Tuning a minibinder against a ferric uptake regulation protein

The target is the ferric uptake regulation protein from Nitrospinota, possibly just one domain of it: MASKELEVLEDYIAQNNLKITRQRRSVLNAFLECEKHVSAEELYKLVTEKEPKIGLATVYRTLALLTQSQLAQELDFGDGQKRYEHRFMHSHHDHMICTECGKILEFNHPLIEKFQEEVATRNGFTITSHKLHMFGICSECR

The starting binder has 83 residues: GPETREEEETFDGVTVKATVTRDGNTYTFDMPDDQVVVIKIKKDGKNNEIEITAYPKGFDEKDAIAIIIAVLILLFRLLAKNQ

Predicted structure:
Amino acid sequence: MASKELEVLEDYIAQNNLKITRQRRSVLNAFLECEKHVSAEELYKLVTEKEPKIGLATVYRTLALLTQSQLAQELDFGDGQKRYEHRFMHSHHDHMICTECGKILEFNHPLIEKFQEEVATRNGFTITSHKLHMFGICSECR
Amino acid sequence: GPETREEEETFDGVTVKATVTRDGNTYTFDMPDDQVVVIKIKKDGKNNEIEITAYPKGFDEKDAIAIIIAVLILLFRLLAKNQ
């Protein structure tokens, strides 16, 4: 578990007069171990392997807290299911979504990040988040 | 009102010729074959975001990435002209 992520969450909690519980800490730890985006249901299954008594509602509330504190990004790929990705992986994944089969392809390119930062600087701000979604037809569906 | 102009940029051998429409903080890049890139710049103090939605013709990852980079270079130059 990375201590920087816990510090950010604790600062958010202090600023908002909230409590971090043992169950919320367990959800955070499981979330930080994820290699890719996850749904609340998928995260719940991972957490219950270590915390069998945890409820699904606690997972949802913790993901909401993480999103509000900017420790997580909520993703909507148009399939009616919300997914979450933590920002402490030191790189984000941009997404390509096949509009025929629903396949999601993840990609990352350093120059996309570089030029997004340059656009932000030219427009007078420091970027805090970015989203890149592509919608098309994958090679298997063509 | 919204203003449009024709712009061109090349990256990694891919040339983007776009009709660029600006509406506030939203930039729309219309390209041949119904390809579109929309870039929204959201500044609210503590949460500053660049949101890019792209509709390329196909999922050749290399070409799609080059199109996005070319569009970002175009946007950077457009912002520089408006100093």
């Amino acid at each position: 578990m990375a201590s920087k992520e816990l510090e950010v969450l604790e600062d958010y909690i202090a600023q908002n007069n909230l409590k971090i519980t043992r169950q919320r800490r367990s959800v955070l730890n499981a979330f930080l171990e994820c290699e890719k985006h996850v749904s609340a249901e998928e995260l719940y299954k991972l957490v219950t392997e270590k915390e069998p008594k945890i409820g699904l509602a606690t997972v949802y509330r913790t993901l909401a807290l993480l999103t509000q504190s900017q420790l997580a990004q909520e993703l909507d790929f148009g399939d009616g299911q919300k997914r979450y990705e933590h920002r402490f992986m030191h790189s984000h994944h941009d997404h390509m979504i096949c509009t025929e089969c629903g396949k999601i392809l993840e990609f990352n390119h350093p120059l996309i990040e570089k030029f997004q930062e340059e656009v932000a600087t030219r427009n007078g701000f420091t970027i805090t988040s970015h989203k890149l979604h592509m919608f098309g037809i994958c090679s298997e569906c063509r | 009102g919204p203003e449009t102009r024709e712009e061109e940029e090349t990256f990694d051998g891919v040339t983007v010729k776009a009709t660029v429409t600006r509406d506030g903080n939203t930039y729309t890049f219309d390209m041949p074959d119904d390809q579109v890139v929309v870039i929204k710049i959201k500044k609210d103090g503590k949460n500053n975001e660049i949101e890019i939605t792209a509709y390329p013709k196909g999922f050749d990852e290399k070409d799609a990435i080059a199109i996005i980079i070319a569009v970002l270079i175009l946007l950077f130059r457009l912002l520089a002209k408006n100093q």

The site combines a strand with a neighbouring helix. Binder strand 5 pairs with the target's backbone from T128 to F135, while the binder's helix covers a largely hydrophobic surface that includes target L111, I112, F115 and V119. Below, residues numbered 96 and up are the target's, and lower numbers are the binder's. All structures are predicted, and every outcome comes from comparing computed interfaces rather than from measurement.

1. In the mutant with F to L at position 11 and I to N at position 50, the binder's predicted hold is weaker than at the start. L11 loses target L111. N50 keeps the strand pairing but gives up target Q116, V119, A120 and F125, suggesting that an amide suits this greasy pocket poorly.

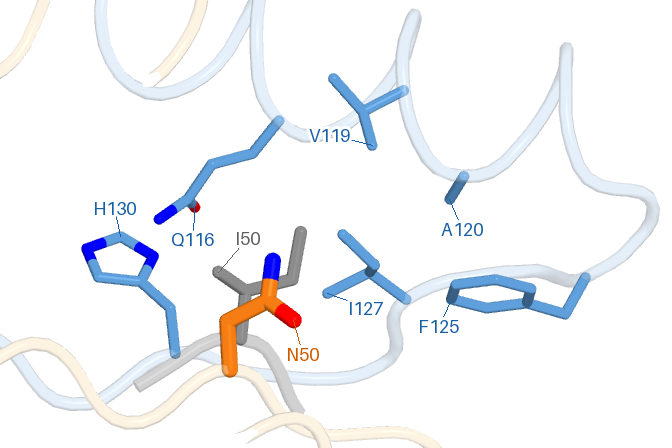
I to N at position 50, old side chain gray and new orange, with target Q116, V119, A120, F125 and I127 in blue. In every panel, a dashed line is a polar contact in that particular model; the text goes by what most predictions agree on, which may be fewer bonds.

2. The modelled interaction with E to R at position 51 and L to I at position 79 keeps about the strength of the running best, which stays. R51 puts a positive charge beside target K131, while helix residue I79 adds N123 to its R122 contact. A cost and a gain may cancel.

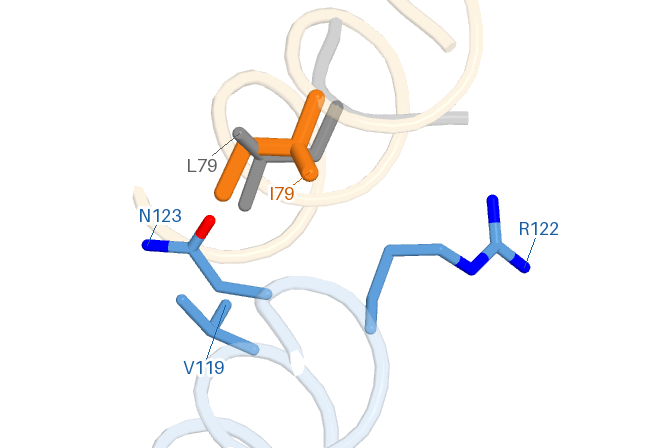
L to I at position 79, with target V119, R122 and N123.

3. If the binder takes on T to I at position 53 and G to Y at position 58, its engagement will likely be enhanced. I53 offers target F135 a more hydrophobic partner. In the loop, Y58 lies against target I137 and R142, where glycine only grazed I137, and binder K57 gains a backbone hydrogen bond to I137. Either mutation could be responsible, and both carry forward.

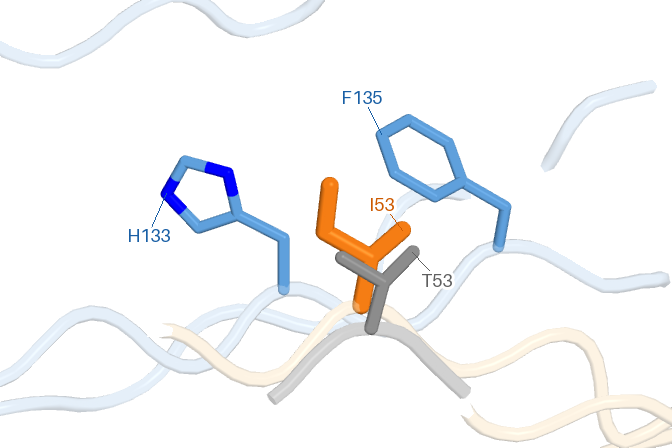
T to I at position 53, with target H133 and F135.

4. With E to Q at position 49 and A to E at position 54, the predicted hold is far weaker. No reliable complex emerges, so contacts cannot explain it. A54 pairs with target H133 and F135, and a larger, charged side chain may not fit there.

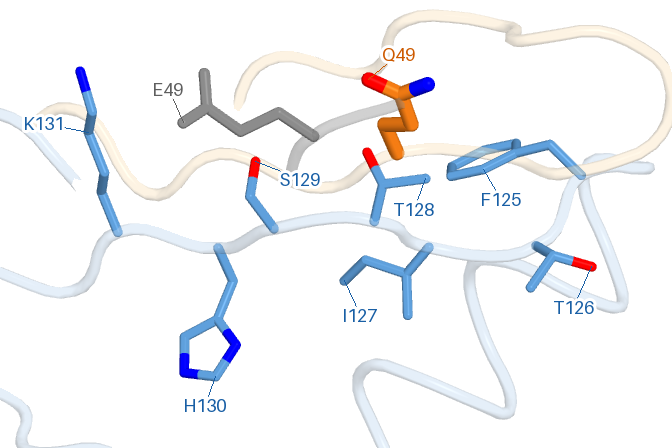
E to Q at position 49, overlaid on the earlier pose, with target F125 through K131.

5. The computed interaction with F to A at position 11 and I to G at position 65 loses much of its strength, and the binder's placement becomes uncertain. The side chains that met target L111 and H109 are stripped away, and glycine may also loosen the helix.

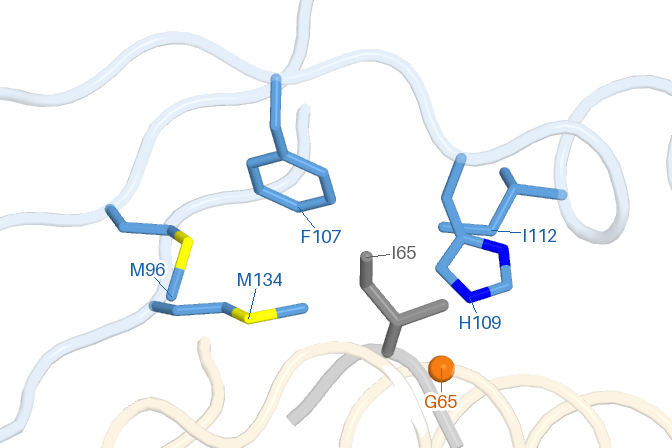
I to G at position 65, with target M96, F107, H109, I112 and M134.

6. If the binder adopts E to T at position 49 and F to M at position 59, its engagement will likely be preserved. T49 drops a hydrogen bond to target S129. M59, still hydrophobic, keeps most of the ring's contacts around target M96 and I137. Neither mutation is retained.

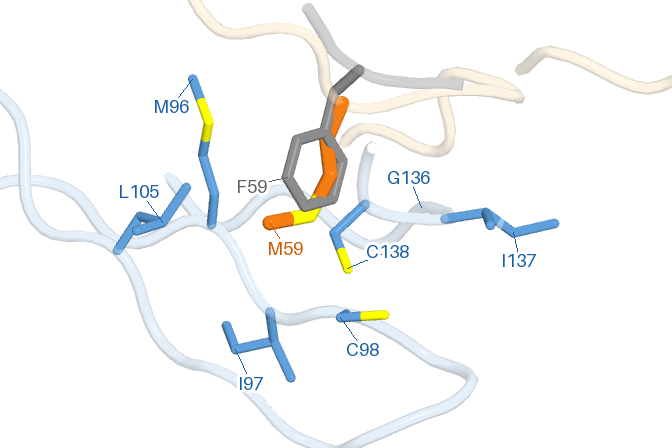
F to M at position 59, with target M96 through C98, L105 and G136 through C138.

7. In the mutant with Y to H at position 58 and I to P at position 69, the predicted hold is far weaker, with no dependable pose to inspect. I69 normally meets target L111, I112 and F115. Proline probably disrupts the helix there, though replacing Y58 may also cost something.

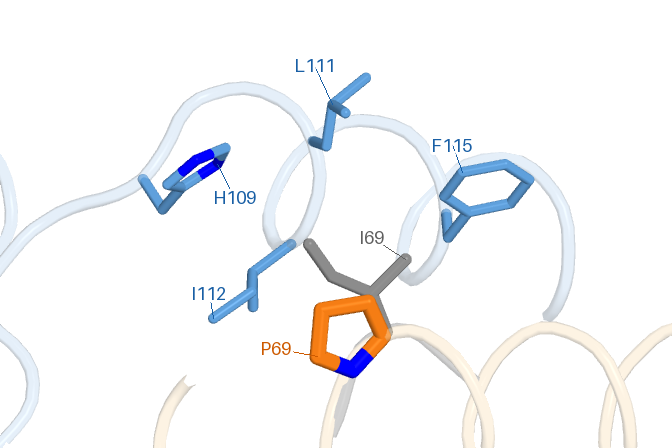
I to P at position 69, overlaid on the earlier pose, with target H109, L111, I112 and F115.

8. The modelled interaction with E to Q at position 51 and Y to I at position 55 loses strength against the running best. Position 51 only brushes target K131 either way. I55 hardly reaches target F135, so losing the tyrosine's aromatic packing is a plausible cause.

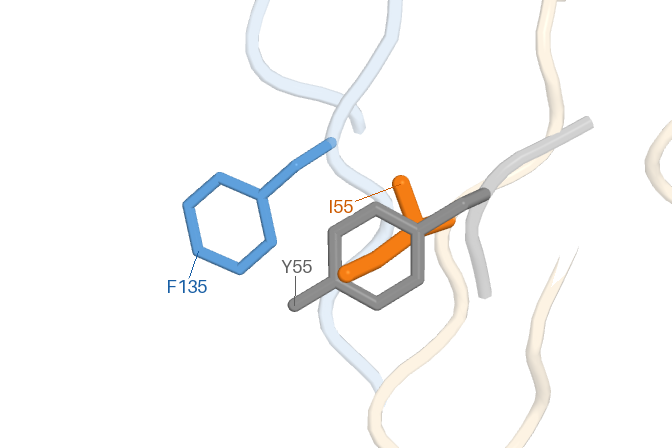
Y to I at position 55, with target F135.

9. Given N to V at position 48 and F to D at position 76, engagement will likely be preserved. V48 still bonds to the target's backbone and touches I127. D76 trades contact with target E118 for a salt bridge to R122, perhaps compensating for the missing ring. The running best stands.

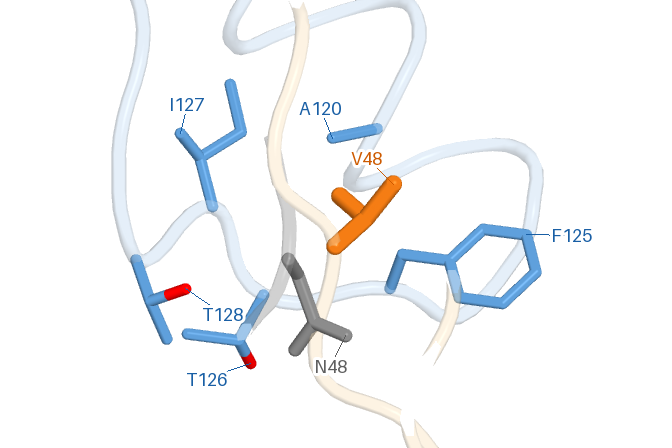
N to V at position 48, with target A120 and F125 through T128.

10. With K to L at position 43 and I to K at position 69, the predicted hold is weaker. L43 keeps target F125 but loses the hydrogen bonds to N123. K69 retains F115 while losing L111 and I112, a hydrophobic patch that probably disfavors charge.

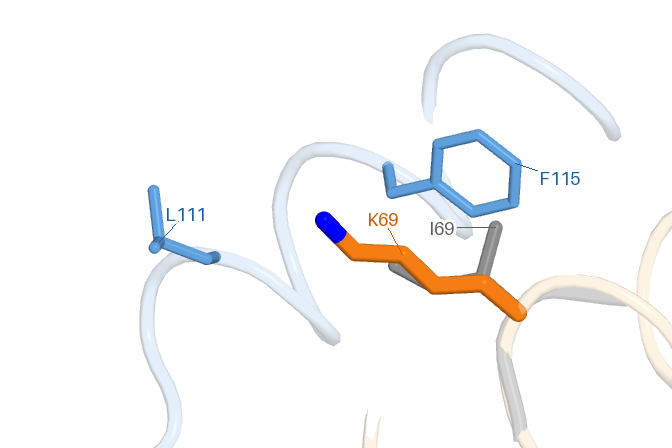
I to K at position 69, the old binder overlaid on the new pose, with target L111 and F115.

11. The computed interaction with K to Q at position 43 and L to Y at position 75 loses strength against the running best. Q43 lacks lysine's bonds to target N123 and only skims F125. Y75 loses steady contact with target V119, perhaps because the ring cannot fit where leucine sat.

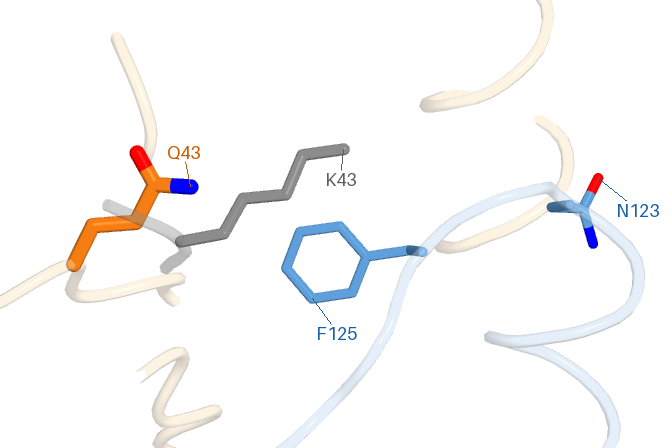
K to Q at position 43, with target N123 and F125.

12. If the binder takes on E to Q at position 49 and E to V at position 61, its engagement will likely be preserved. Q49 keeps the hydrogen bond to target S129 and V61 picks up M96, but neither carries forward. Tolerance of Q49 here points to E54 as the problem in mutant 4.

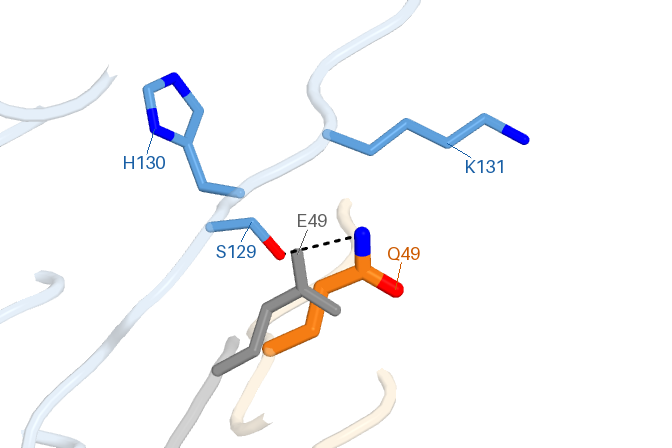
E to Q at position 49, with target S129, H130 and K131.

13. In the mutant with I to V at position 52 and Y to K at position 55, the predicted hold is weaker. The shorter V52 keeps its strand pairing and target L132 but no longer reaches Q116. K55 still meets target F135, though probably less snugly than a ring does.

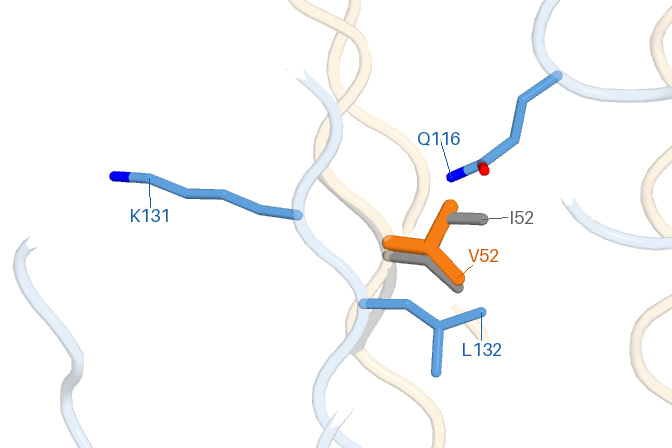
I to V at position 52, with target Q116, K131 and L132.

14. The modelled interaction with E to W at position 49 and I to S at position 65 loses strength. W49 sheds the bond to target S129, though mutant 6 tolerates that loss. S65 still touches target H109, so contacts explain little; a small polar residue may cover this surface less well.

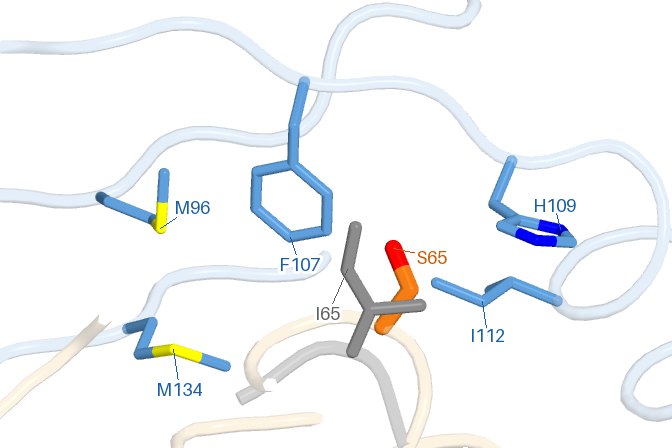
I to S at position 65, with target M96, F107, H109, I112 and M134.

15. Given N to H at position 48 and L to Q at position 79, engagement will likely be impaired. H48 loses asparagine's hydrogen bond to the backbone of target T126, while Q79 keeps R122 and gains a bond to N123. These changes do not clearly explain the decline.

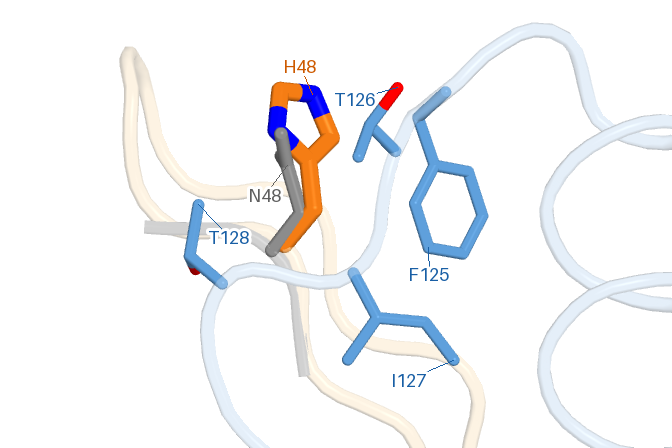
N to H at position 48, with target F125 through T128.

16. With P to L at position 56 and F to L at position 76, the predicted hold is stronger. L56 forms a backbone hydrogen bond with target F135, plausibly because it has the amide hydrogen that proline lacks. L76 keeps target E118 and V119 and swaps R122 for hydrophobic F115. Both join the running best, their separate contributions unknown.

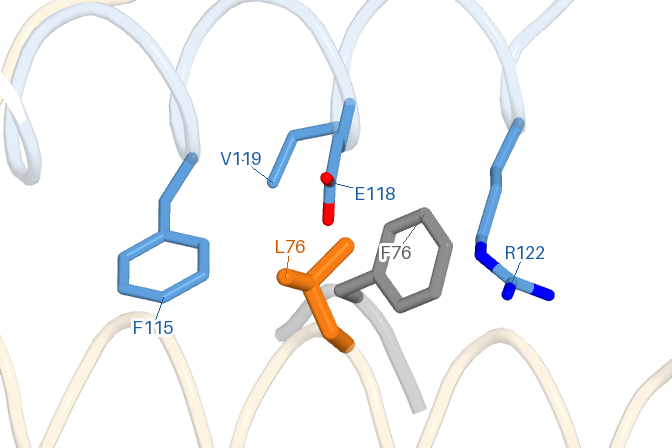
F to L at position 76, with target F115, E118, V119 and R122.

17. The computed interaction with E to T at position 51 and F to K at position 59 loses a great deal of strength. T51 gives up the salt bridge that E51 now makes with target K131. K59 leaves target M96, F135 and G136, its backbone bonding to R142 instead, and the loop's bonds to I137 disappear. Charge at this hydrophobic anchor seems to displace the loop.

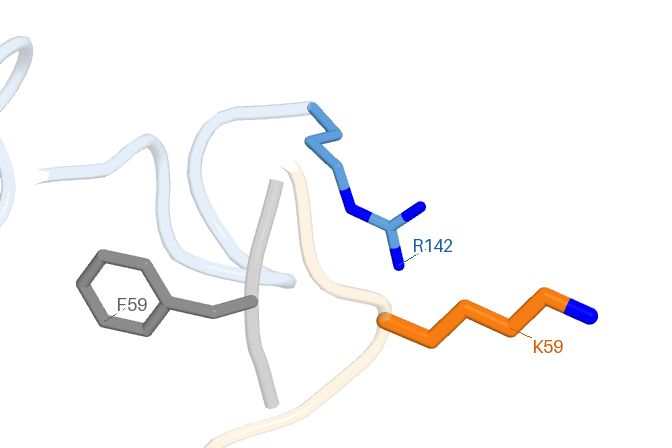
F to K at position 59, the old binder overlaid on the new pose, with target R142.

18. If the binder adopts K to I at position 43 and E to K at position 49, its engagement will likely be enhanced. I43 gives up a hydrogen bond to target N123 but nestles against V119, N123 and F125. K49 only grazes F125 and S129, so the added hydrophobic packing is the likelier, though unproven, cause. Both carry forward.

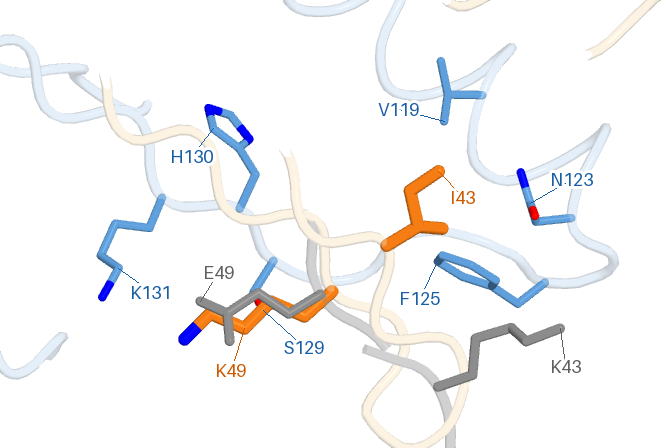
K to I at position 43 and E to K at position 49, the old binder overlaid on the new pose, with target V119, N123, F125 and S129 through K131.

19. In the mutant with N to K at position 47 and N to G at position 48, the predicted hold is essentially unchanged. K47 settles against target T128. G48 loses its side-chain packing but bonds to the backbone of T126 and T128, which may be enough. Neither is kept.

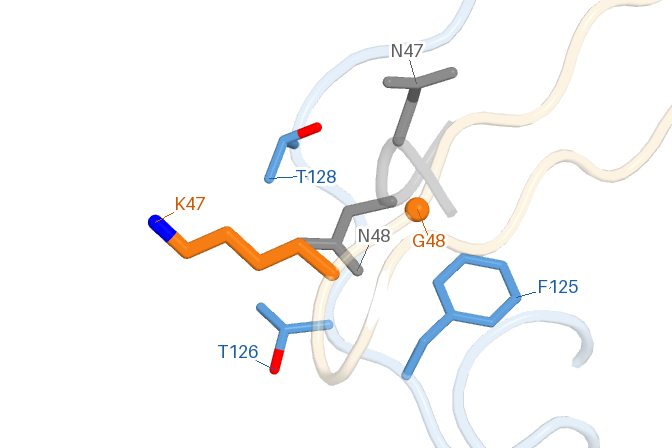
N to K at position 47 and N to G at position 48, with target F125, T126 and T128.

The best design overall is mutant 18, which carries I43, K49, I53, L56, Y58 and L76. Its interface is confidently modelled and predicted to be far better than the starting one: GPETREEEETFDGVTVKATVTRDGNTYTFDMPDDQVVVIKIKIDGKNNKIEIIAYLKYFDEKDAIAIIIAVLILLLRLLAKNQ

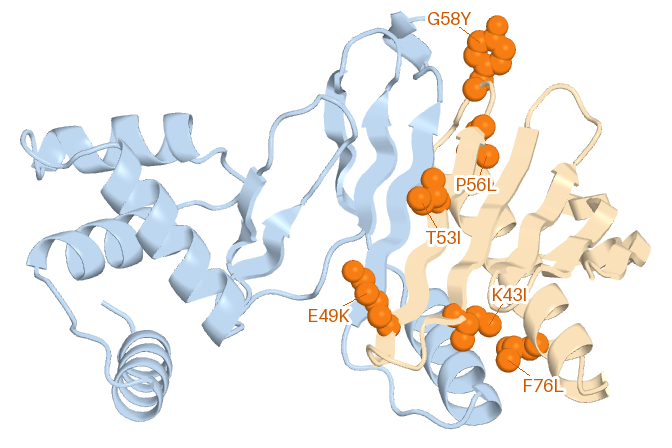
The final complex, with the target pale blue, the binder pale orange and side chains that differ from the start as orange spheres.

The predictions favor a binder that pairs its backbone with the target from T128 through I137, with leucine rather than proline at position 56. Along that strand, they favor isoleucines at 50 and 52 reaching toward the target's helix, a small residue at 54, and I53 and Y55 against target F135. The following loop does best with tyrosine at 58 and a large hydrophobic residue, phenylalanine or methionine, at 59.

On the binder's helix, aliphatic side chains at 65, 69, 75 and 76 suit the surface from target H109 to V119, although aspartate at 76 is tolerated beside R122. Isoleucine at 43 extends this packing to target F125. Positions 47 to 49 and 51 accept more varied side chains.

The changes to avoid appear to be charge at 54, 59 or 69, polar residues at 50 or 65, and glycine or proline within the helix. Because the mutations come in pairs, each of these single-position preferences remains an inference.